# Nanobody variants against a PadR family regulator

The target is a PadR family transcriptional regulator from Bacteroidota, possibly a single domain of the protein. Its site combines hydrophobic helix surfaces with polar loops and several glutamates.

Target sequence: MTEEEIISWIFLSIALASQTEPANIQEISNIADGINHAIPNHKELQTSISWLSKQLLISKFEKKYQLTDLGKLEYEKASKSTNILFGIWKNLELRIENINKNN

Starting nanobody (VHH): QVQLVETGGGLVQPGGSLRLSCTASGFTMNFHWMNWVRQAPGKGLEWLSRILVVVGVKKYADSVKGRFTISRDNAKNTLYLQMNSLQPDDTAVYFCARHALWGGSPTGGYSSWGQGTQVTVSS

Backbone model:
Amino acid sequence: MTEEEIISWIFLSIALASQTEPANIQEISNIADGINHAIPNHKELQTSISWLSKQLLISKFEKKYQLTDLGKLEYEKASKSTNILFGIWKNLELRIENINKNN
Amino acid sequence: QVQLVETGGGLVQPGGSLRLSCTASGFTMNFHWMNWVRQAPGKGLEWLSRILVVVGVKKYADSVKGRFTISRDNAKNTLYLQMNSLQPDDTAVYFCARHALWGGSPTGGYSSWGQGTQVTVSS
């Protein structure tokens, strides 16, 4: 998987896991496993969380994560045109690629 | 338009079982936490269970854990609640509810719900 594919996978997992309340790493990993049929490793999680936090797309409080207002906007843009899981994942990947091009 | 329709309520004796259904139209349940909530006579809303439909991750309130099972059929866009070992204090109107995408409160975060279905547990 590319870096952008991994970050988008983890972002989607956080977005889904944290809709009701902030989510811990285990909850995020369970959702990620459900999406990709693979448990994310420590490097995939930490690298993605670090990048997403730096872009102000997620926030952390007491070892739990949720989307920021900006993160919610990005998820809503990615989900607006499709109701297929892999469609949302691909749209998020393209948005993350665009952010990286502008950095 | 978003609609949620609950069915399967009725009268049962203590110790009995019921299966509730909730059919969605106007949206797919897939990317939502879907919930079962009940309101007993003269009481507030009580959350019972939720499921993230796309991946099947479930949570239960302690009061129903082991007796109630939440499930879904994605092809039918339908949510279920299997209720076993029913007791008189399970008597309530049962609602299915869609969680708001970014609800700020665990108790106030429902964006849509149905009309409810009455469950009465009585000898």

Structures and binding changes alike come from computational prediction, and none is measured in the lab. Numbering is sequential along each chain and follows no antibody scheme. Each variant is built on the best design so far, called the template.

## 1. F31I and R50W

In the starting binder, Phe31 of CDR1 lies against target Asn83, Ile84, Leu85 and Ile88, and its backbone hydrogen-bonds to Gln19. Arg50 of CDR2 rests on target Thr20.

The variant shows reduced predicted binding. Binder Ile31 reaches only target Ile88, and Trp50 finds no lasting partner. Binder Asn30 gains a hydrogen bond to the target's Asn83 backbone, but Lys59 loses its salt bridge to target Glu27. Either replacement could be responsible.

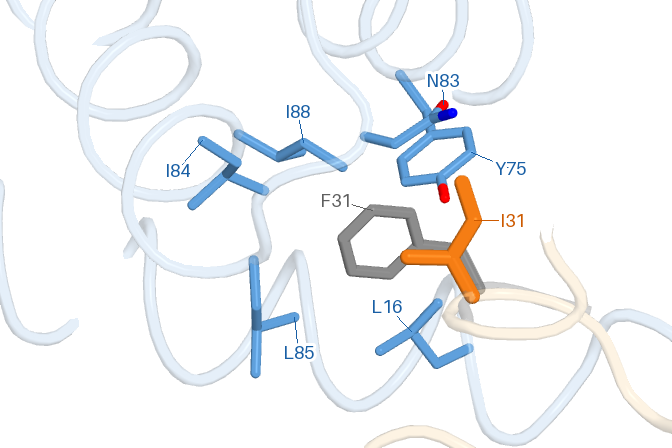
F31I beside target Asn83, Ile84, Leu85 and Ile88, with the old side chain gray, the new one orange and target residues blue. Here and below, any dashes link polar atoms that lie close in one sampled model; the text follows the consensus of the predictions, so the two can differ.

## 2. H32D, L101P and Y110F

His32 of CDR1 grazes target Gln19. In CDR3, Leu101 packs against that glutamine, while Tyr110 has no stable contact.

Predicted affinity improves over the template, and all three replacements carry forward. Pro101 only brushes Gln19, and Asp32 and Phe110 stay off the target. Binder Trp102 gains a backbone-to-backbone hydrogen bond with target Gln19 as Phe31 and Trp33 let go of it. Proline may stiffen CDR3 in a useful shape, though its effect is not isolated.

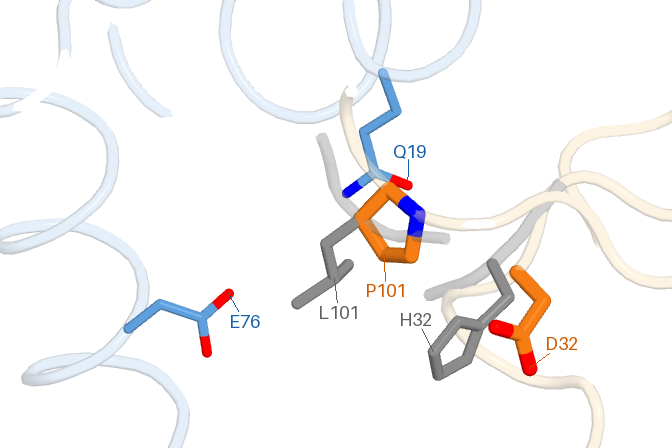
L101P and H32D with target Gln19 and Glu76.

## 3. F31N, D32S and P101L

Binder Phe31 covers the target patch around Ile84 and Leu85, Asp32 has no steady partner, and Pro101 skims target Gln19.

This binder is predicted to hold the target more loosely. Asn31 trades the ring's packing for a hydrogen bond to the target's Asn83 backbone. With Leu101 back on target Gln19, Trp102 loses its backbone bond there, despite gaining contacts with target Ala15 and Glu76. That fits a role for proline in positioning the loop.

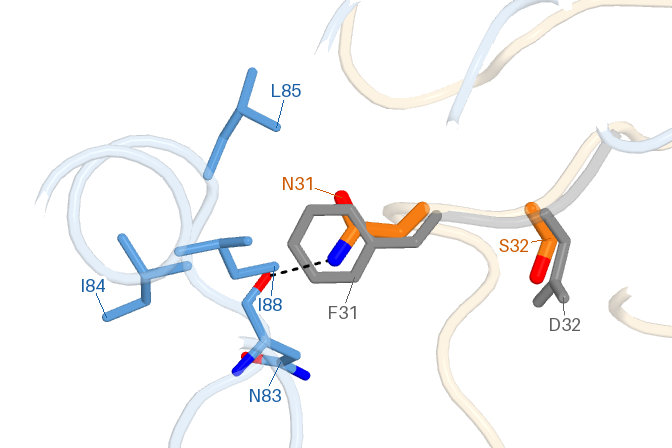
F31N and D32S with target Asn83, Ile84, Leu85 and Ile88.

## 4. W33Y and W102K

Binder Trp33 hydrogen-bonds to the backbone of target Leu16 and touches Thr20 and Ile31. Binder Trp102, besides its backbone bond, lies against target Gln19, Leu67, Lys72 and Tyr75.

The variant shows greatly reduced predicted binding, and its placement is too uncertain to read contacts from. Tyrosine probably cannot put a donor where the indole does, and lysine lacks a broad ring face, but the two effects cannot be separated.

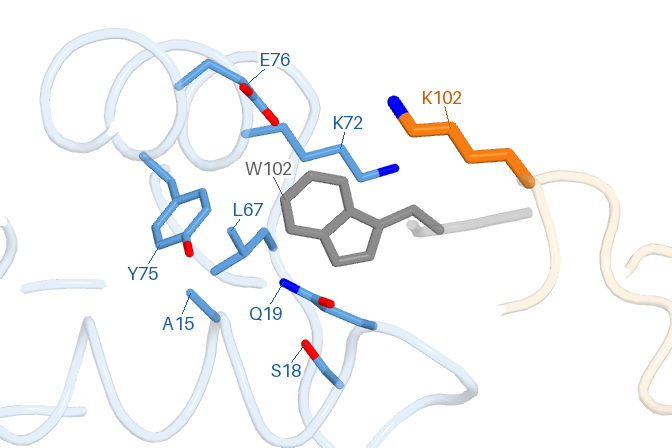
W102K laid onto the earlier design's pose, with target Gln19, Leu67, Lys72 and Tyr75.

## 5. F31S and R50Y

These replacements remove the binder's phenyl ring from the target's Ile84 patch and its arginine from target Thr20.

Computed affinity falls below the template's. Ser31 hydrogen-bonds to the target's Asn83 backbone and touches Leu85, and nearby CDR1 residues add contacts with that loop. Tyr50, however, leaves Thr20, as does Trp33, and binder Lys59 loses a salt bridge to target Glu21. The gains at one edge apparently fail to cover the losses.

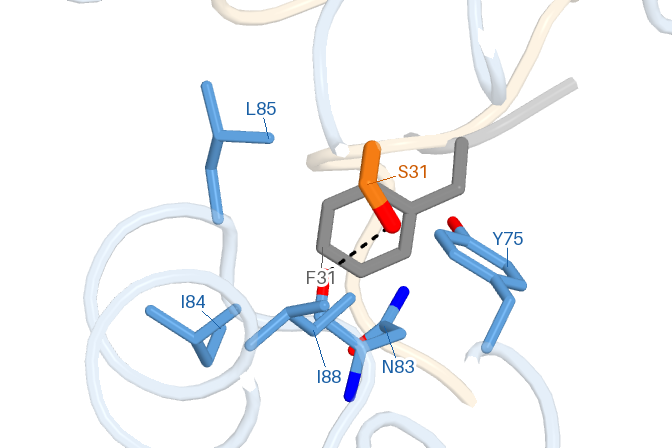
F31S with target Asn83, Ile84, Leu85 and Ile88.

## 6. N30R and F31T

Binder Asn30 only just reaches target Asn83, while Phe31 sits on Asn83 and the adjoining hydrophobic side chains.

This binder is predicted to bind more tightly and becomes the template. Arg30 hydrogen-bonds to target Asn83 and lies along it and Ile84. Thr31 meets target Leu16, and binder Val57 picks up the target's own Asn30. The long arginine may take over some of the ring's packing while compact threonine fits alongside; the credit belongs to the pair.

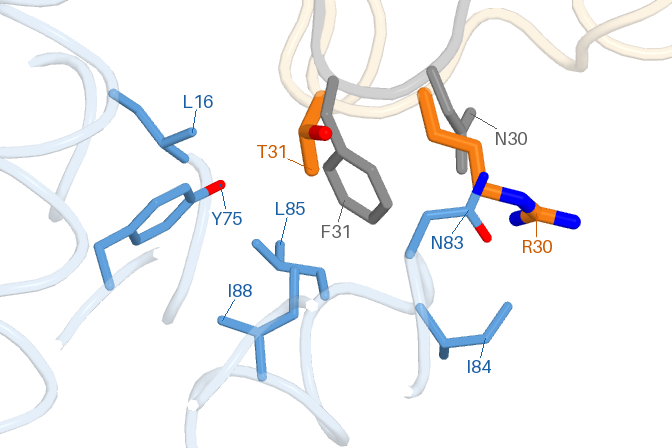
F31T and N30R with target Leu16, Asn83, Ile84 and Leu85.

## 7. A100V and P101F

Ala100 and Pro101, just ahead of Trp102 in CDR3, each make glancing contact with target Gln19.

The variant shows sharply reduced binding in the model. Val100 has no stable contact, yet Phe101 packs against target Gln19 and Tyr75, and the binder's Thr31 backbone bonds to Gln19. These contacts do not explain the drop; extra bulk or the loss of proline may disturb the loop.

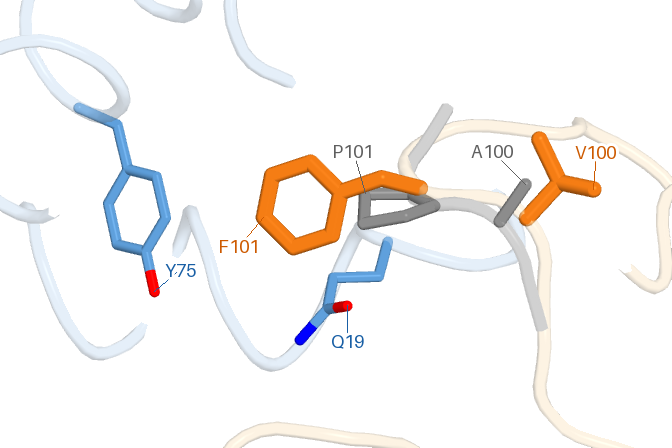
P101F and A100V with target Gln19 and Tyr75.

## 8. L52H and P106L

Leu52 of CDR2 nestles against target Leu16 and Ile31, and Pro106 of CDR3 against target Glu21.

Predicted affinity is far below the template's, and no reliable binding arrangement emerges. Polar histidine is probably a poor match for those aliphatic side chains, although removing a CDR3 proline could also contribute.

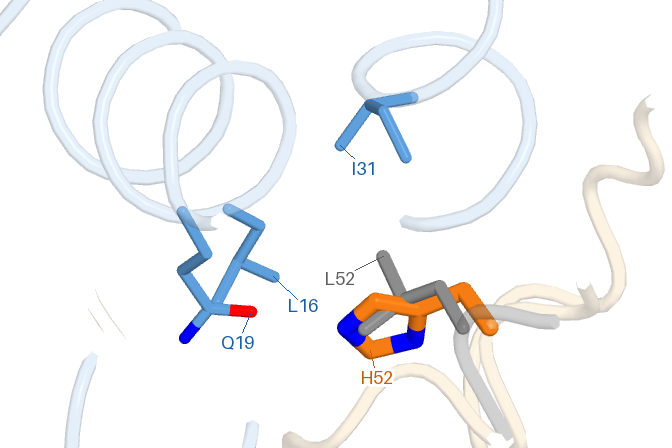
L52H with target Leu16, Gln19 and Ile31.

## 9. V54I and S105D

Val54 of CDR2 contacts target Leu85, and Ser105 of CDR3 lightly touches target Thr20.

This binder is expected to bind much more loosely. Ile54 still meets Leu85, while Asp105 has no lasting contact. Binder Thr31 and Val55 lose target Leu16 and Ile35, respectively. The added carbon may displace neighboring packing, or the aspartate may be repelled by the target's nearby Glu21.

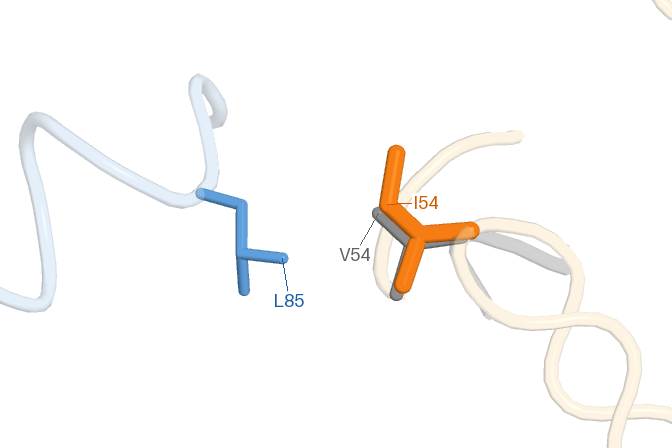
V54I with target Leu85.

## 10. R50K and A100L

Binder Arg50 leans on target Thr20, and Ala100 grazes target Gln19.

The variant shows reduced predicted binding. Lys50 keeps the positive charge and hydrogen-bonds to Thr20, while Leu100 adds no real packing. The contacts offer no clear cause, though arginine's flat end group or alanine's small size may matter.

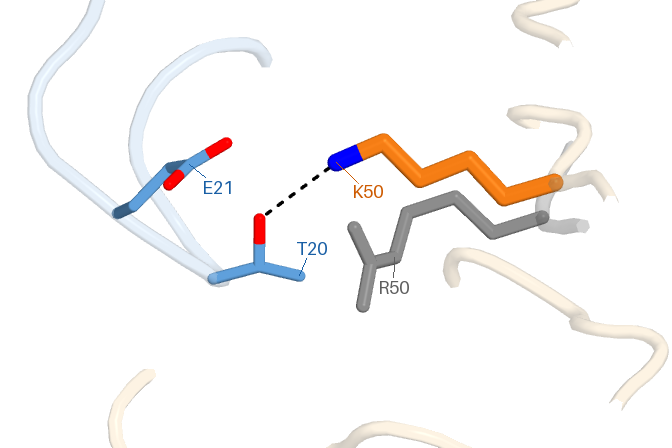
R50K with target Thr20 and Glu21.

## 11. R30T and R50L

Binder Arg30 engages target Asn83 and Ile84, and Arg50 engages target Thr20.

Modelled affinity drops steeply against the template. Thr30 hydrogen-bonds to the Asn83 backbone, but Leu50 does not hold Thr20. Losing that contact, along with positive charge near an acidic surface, is a plausible cause.

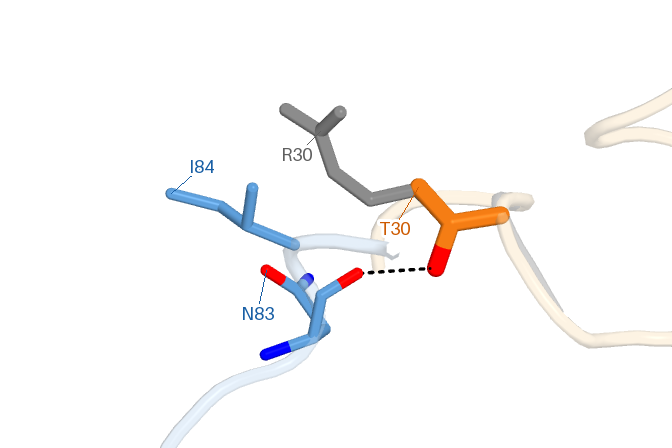
R30T with target Asn83 and Ile84.

## 12. W33I and W102E

Binder Trp33 bonds to the target's Leu16 backbone and touches Thr20. Trp102 spans target Gln19, Leu67, Lys72, Tyr75 and Glu76.

This binder is predicted to bind far more loosely, with no dependable pose. Isoleucine has no side-chain donor, and glutamate would replace a large ring with a negative charge near target Glu76, so both changes are likely costly.

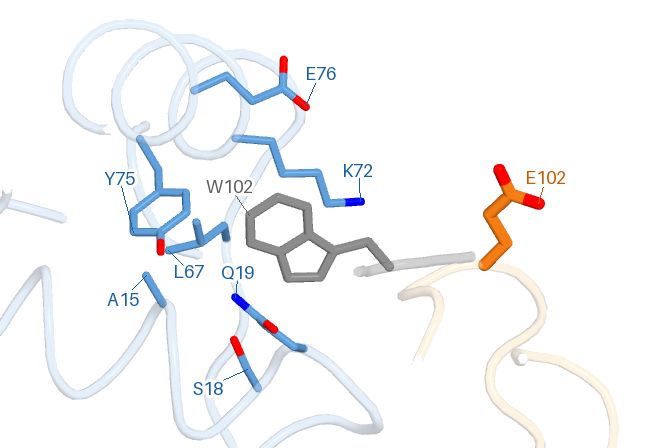
W102E laid onto the earlier design's pose, with target Gln19, Leu67, Lys72, Tyr75 and Glu76.

## 13. R30Y, V54L and H99V

Each CDR receives a replacement. Arg30 contacts target Asn83 and Ile84, Val54 meets target Leu85, and His99 rests on target Thr20.

The variant shows much weaker predicted binding and cannot be placed with confidence. Crowding at position 54 would agree with variant 9, and valine at 99 removes a polar group beside Thr20, but neither explanation is tested alone.

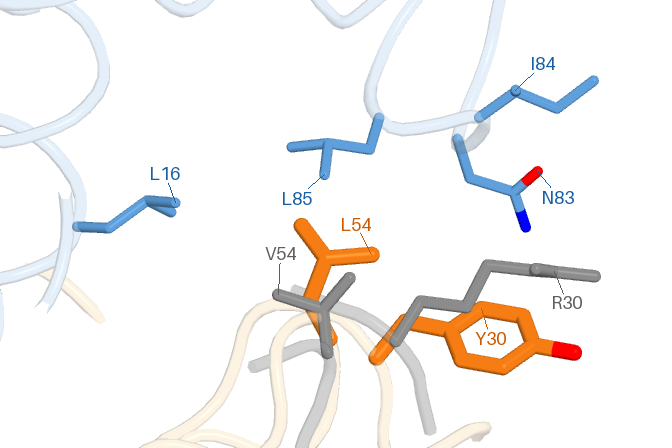
R30Y and V54L with target Leu16, Asn83, Ile84 and Leu85.

## 14. R30S, W33Y and L52F

Binder Arg30 holds the target's Asn83 loop. Trp33 and Leu52 converge on target Leu16, also touching target Thr20 and Ile31, respectively.

Predicted affinity is greatly diminished versus the template, and the model settles on no trustworthy complex. Reshaping both side chains around Leu16 probably spoils a close fit.

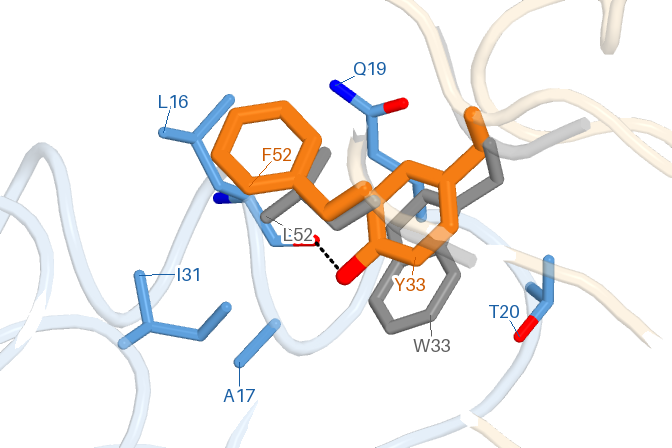
W33Y and L52F with target Leu16, Gln19, Thr20 and Ile31.

## 15. R30N and P101L

Both replacements restore starting residues. Arg30 lies along target Asn83 and Ile84, and Pro101 brushes target Gln19.

This binder is predicted to bind about as well as the template, which stays in place. Binder Asn30 bonds to the Asn83 backbone, and Leu101 packs against target Glu76. Trp102 exchanges its backbone bond with Gln19 for a hydrogen bond to Glu76, as in variant 3. The trades seem to balance, so neither Arg30 nor Pro101 looks indispensable.

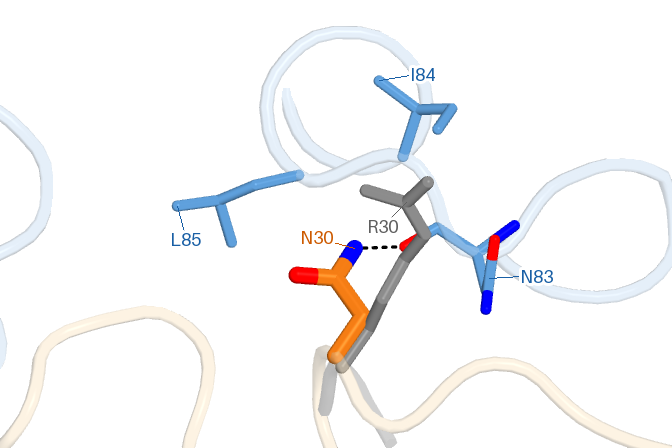
R30N with target Asn83, Ile84 and Leu85.

## 16. T28L, W102L and S105Y

Binder Thr28 and Ser105 make marginal contact with target Asn83 and Thr20, respectively. Trp102 bridges target Gln19, Leu67 and the helix carrying Lys72, Tyr75 and Glu76.

The variant shows strongly reduced computed binding. Leu28 remains marginal and Tyr105 has no steady partner. Leu102 touches target Ala15, Gln19, Leu67 and Tyr75, but loses Lys72, Glu76 and the backbone bond. This suggests that a smaller hydrophobic group cannot stand in for the indole, though the other replacements may contribute.

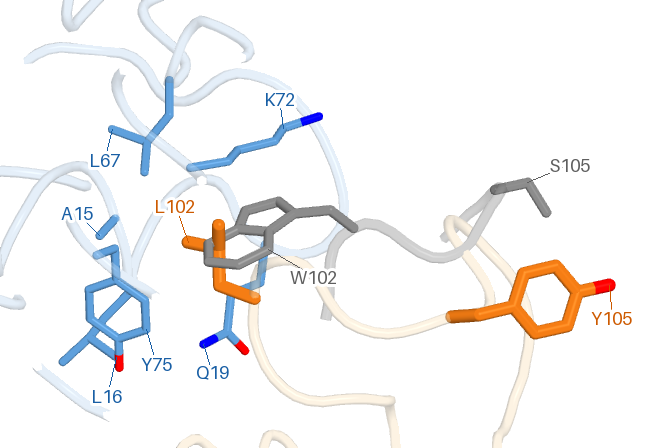
W102L and S105Y, with the old binder laid onto the new pose, beside target Ala15, Gln19, Leu67, Lys72 and Tyr75.

## 17. V57M, G104L and P106K

Val57 of CDR2 sits on target Asn30 and Ile31. In CDR3, Gly104 skims target Thr20 and Pro106 meets target Glu21.

Predicted affinity declines from the template's. Met57 contacts target Glu27 and Ile31, while binder Val55 loses target Ile35. Neither Leu104 nor Lys106 holds the target, despite lysine's complementary charge. Replacing glycine and proline together may alter the shape of CDR3.

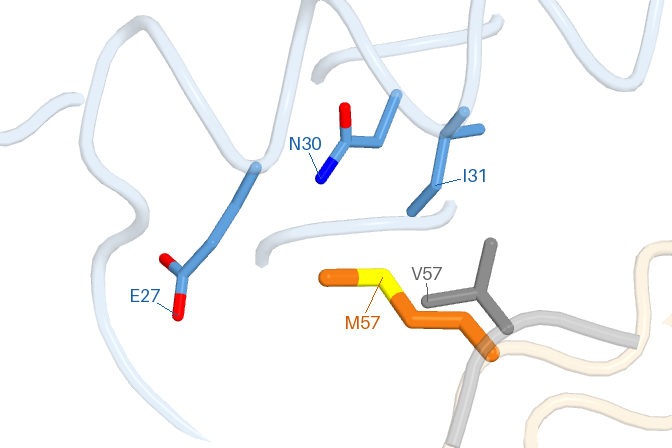
V57M with target Glu27, Asn30 and Ile31.

## 18. R30K and V57T

Binder Arg30 bonds to target Asn83 and reaches Ile84, while Val57 covers target Asn30 and Ile31.

This binder is expected to bind more loosely. Lys30 keeps only the packing against Asn83, and Thr57 only that against Ile31. The missing hydrogen bond, or a hydroxyl placed beside a hydrophobic surface, could account for the loss.

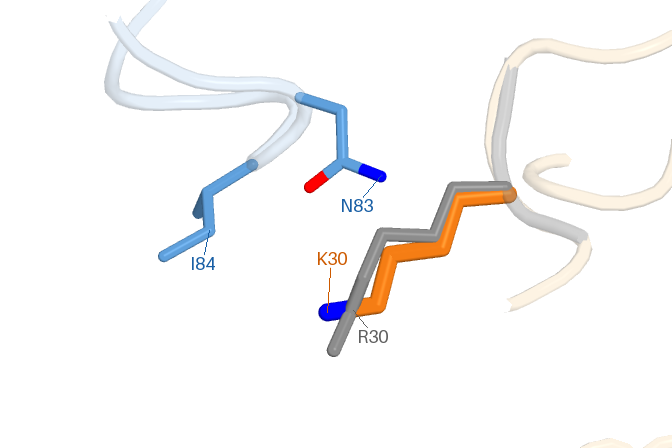
R30K with target Asn83 and Ile84.

## 19. R30N and H99Q

Binder Arg30 contacts target Asn83 and Ile84, and His99, at the base of CDR3, lies against target Thr20.

The variant shows improved predicted binding, and both replacements are kept. Binder Asn30 hydrogen-bonds to the Asn83 backbone and Gln99 stays on Thr20, while Thr31 and Trp33 lose their packing against target Leu16 and Thr20, respectively. The contacts do not explain the gain. Flexible glutamine may fit better than histidine, but variant 15, which shares R30N, also changes position 101 and cannot settle the question.

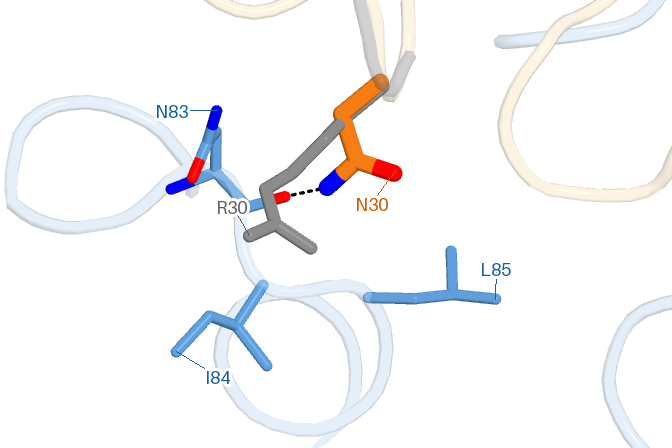
R30N with target Asn83, Ile84 and Leu85.

## The best design

Variant 19 is the best overall and is predicted to bind far better than the start, with a confidently modelled interface. It carries F31T, H32D, H99Q, L101P and Y110F, with position 30 back at asparagine.

Final sequence: QVQLVETGGGLVQPGGSLRLSCTASGFTMNTDWMNWVRQAPGKGLEWLSRILVVVGVKKYADSVKGRFTISRDNAKNTLYLQMNSLQPDDTAVYFCARQAPWGGSPTGGFSSWGQGTQVTVSS

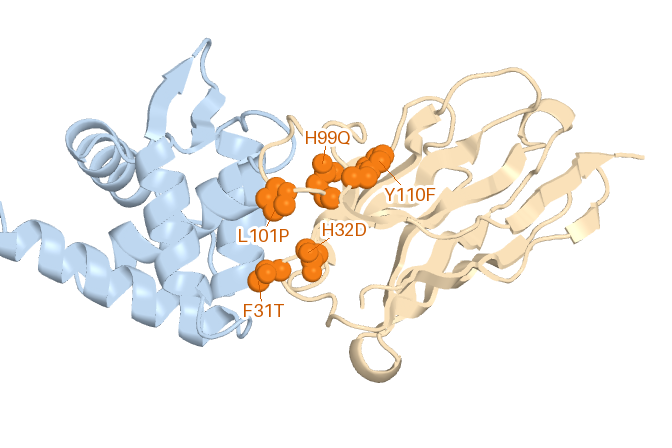
The whole final complex, with the target pale blue, the binder pale orange and side chains that differ from the start as orange spheres.

## What this target wants from a binder

The predictions favor tryptophans at binder positions 33 and 102. The first bonds to the target's Leu16 backbone, and the second covers target Gln19, Leu67, Lys72 and Tyr75. In CDR2 they favor modest aliphatic side chains: Leu52, Val54, Val55 and Val57 together cover target Leu16, Ile31, Gly34, Ile35 and Leu85. On the polar side, binder Arg50 and Gln99 meet target Thr20, and Lys59 pairs with target Glu21 and Glu27.

The better designs also have asparagine or arginine at 30 hydrogen-bonding to target Asn83, threonine at 31, and a small alanine at 100. Proline at 101 accompanies the backbone bond to target Gln19, although leucine can be tolerated.

The predictions disfavor variants that replace either tryptophan or Arg50, make the aliphatic CDR2 residues larger or more polar, or alter binder positions 104 to 106. Because every variant combines replacements, these preferences are inferences from the pattern across variants.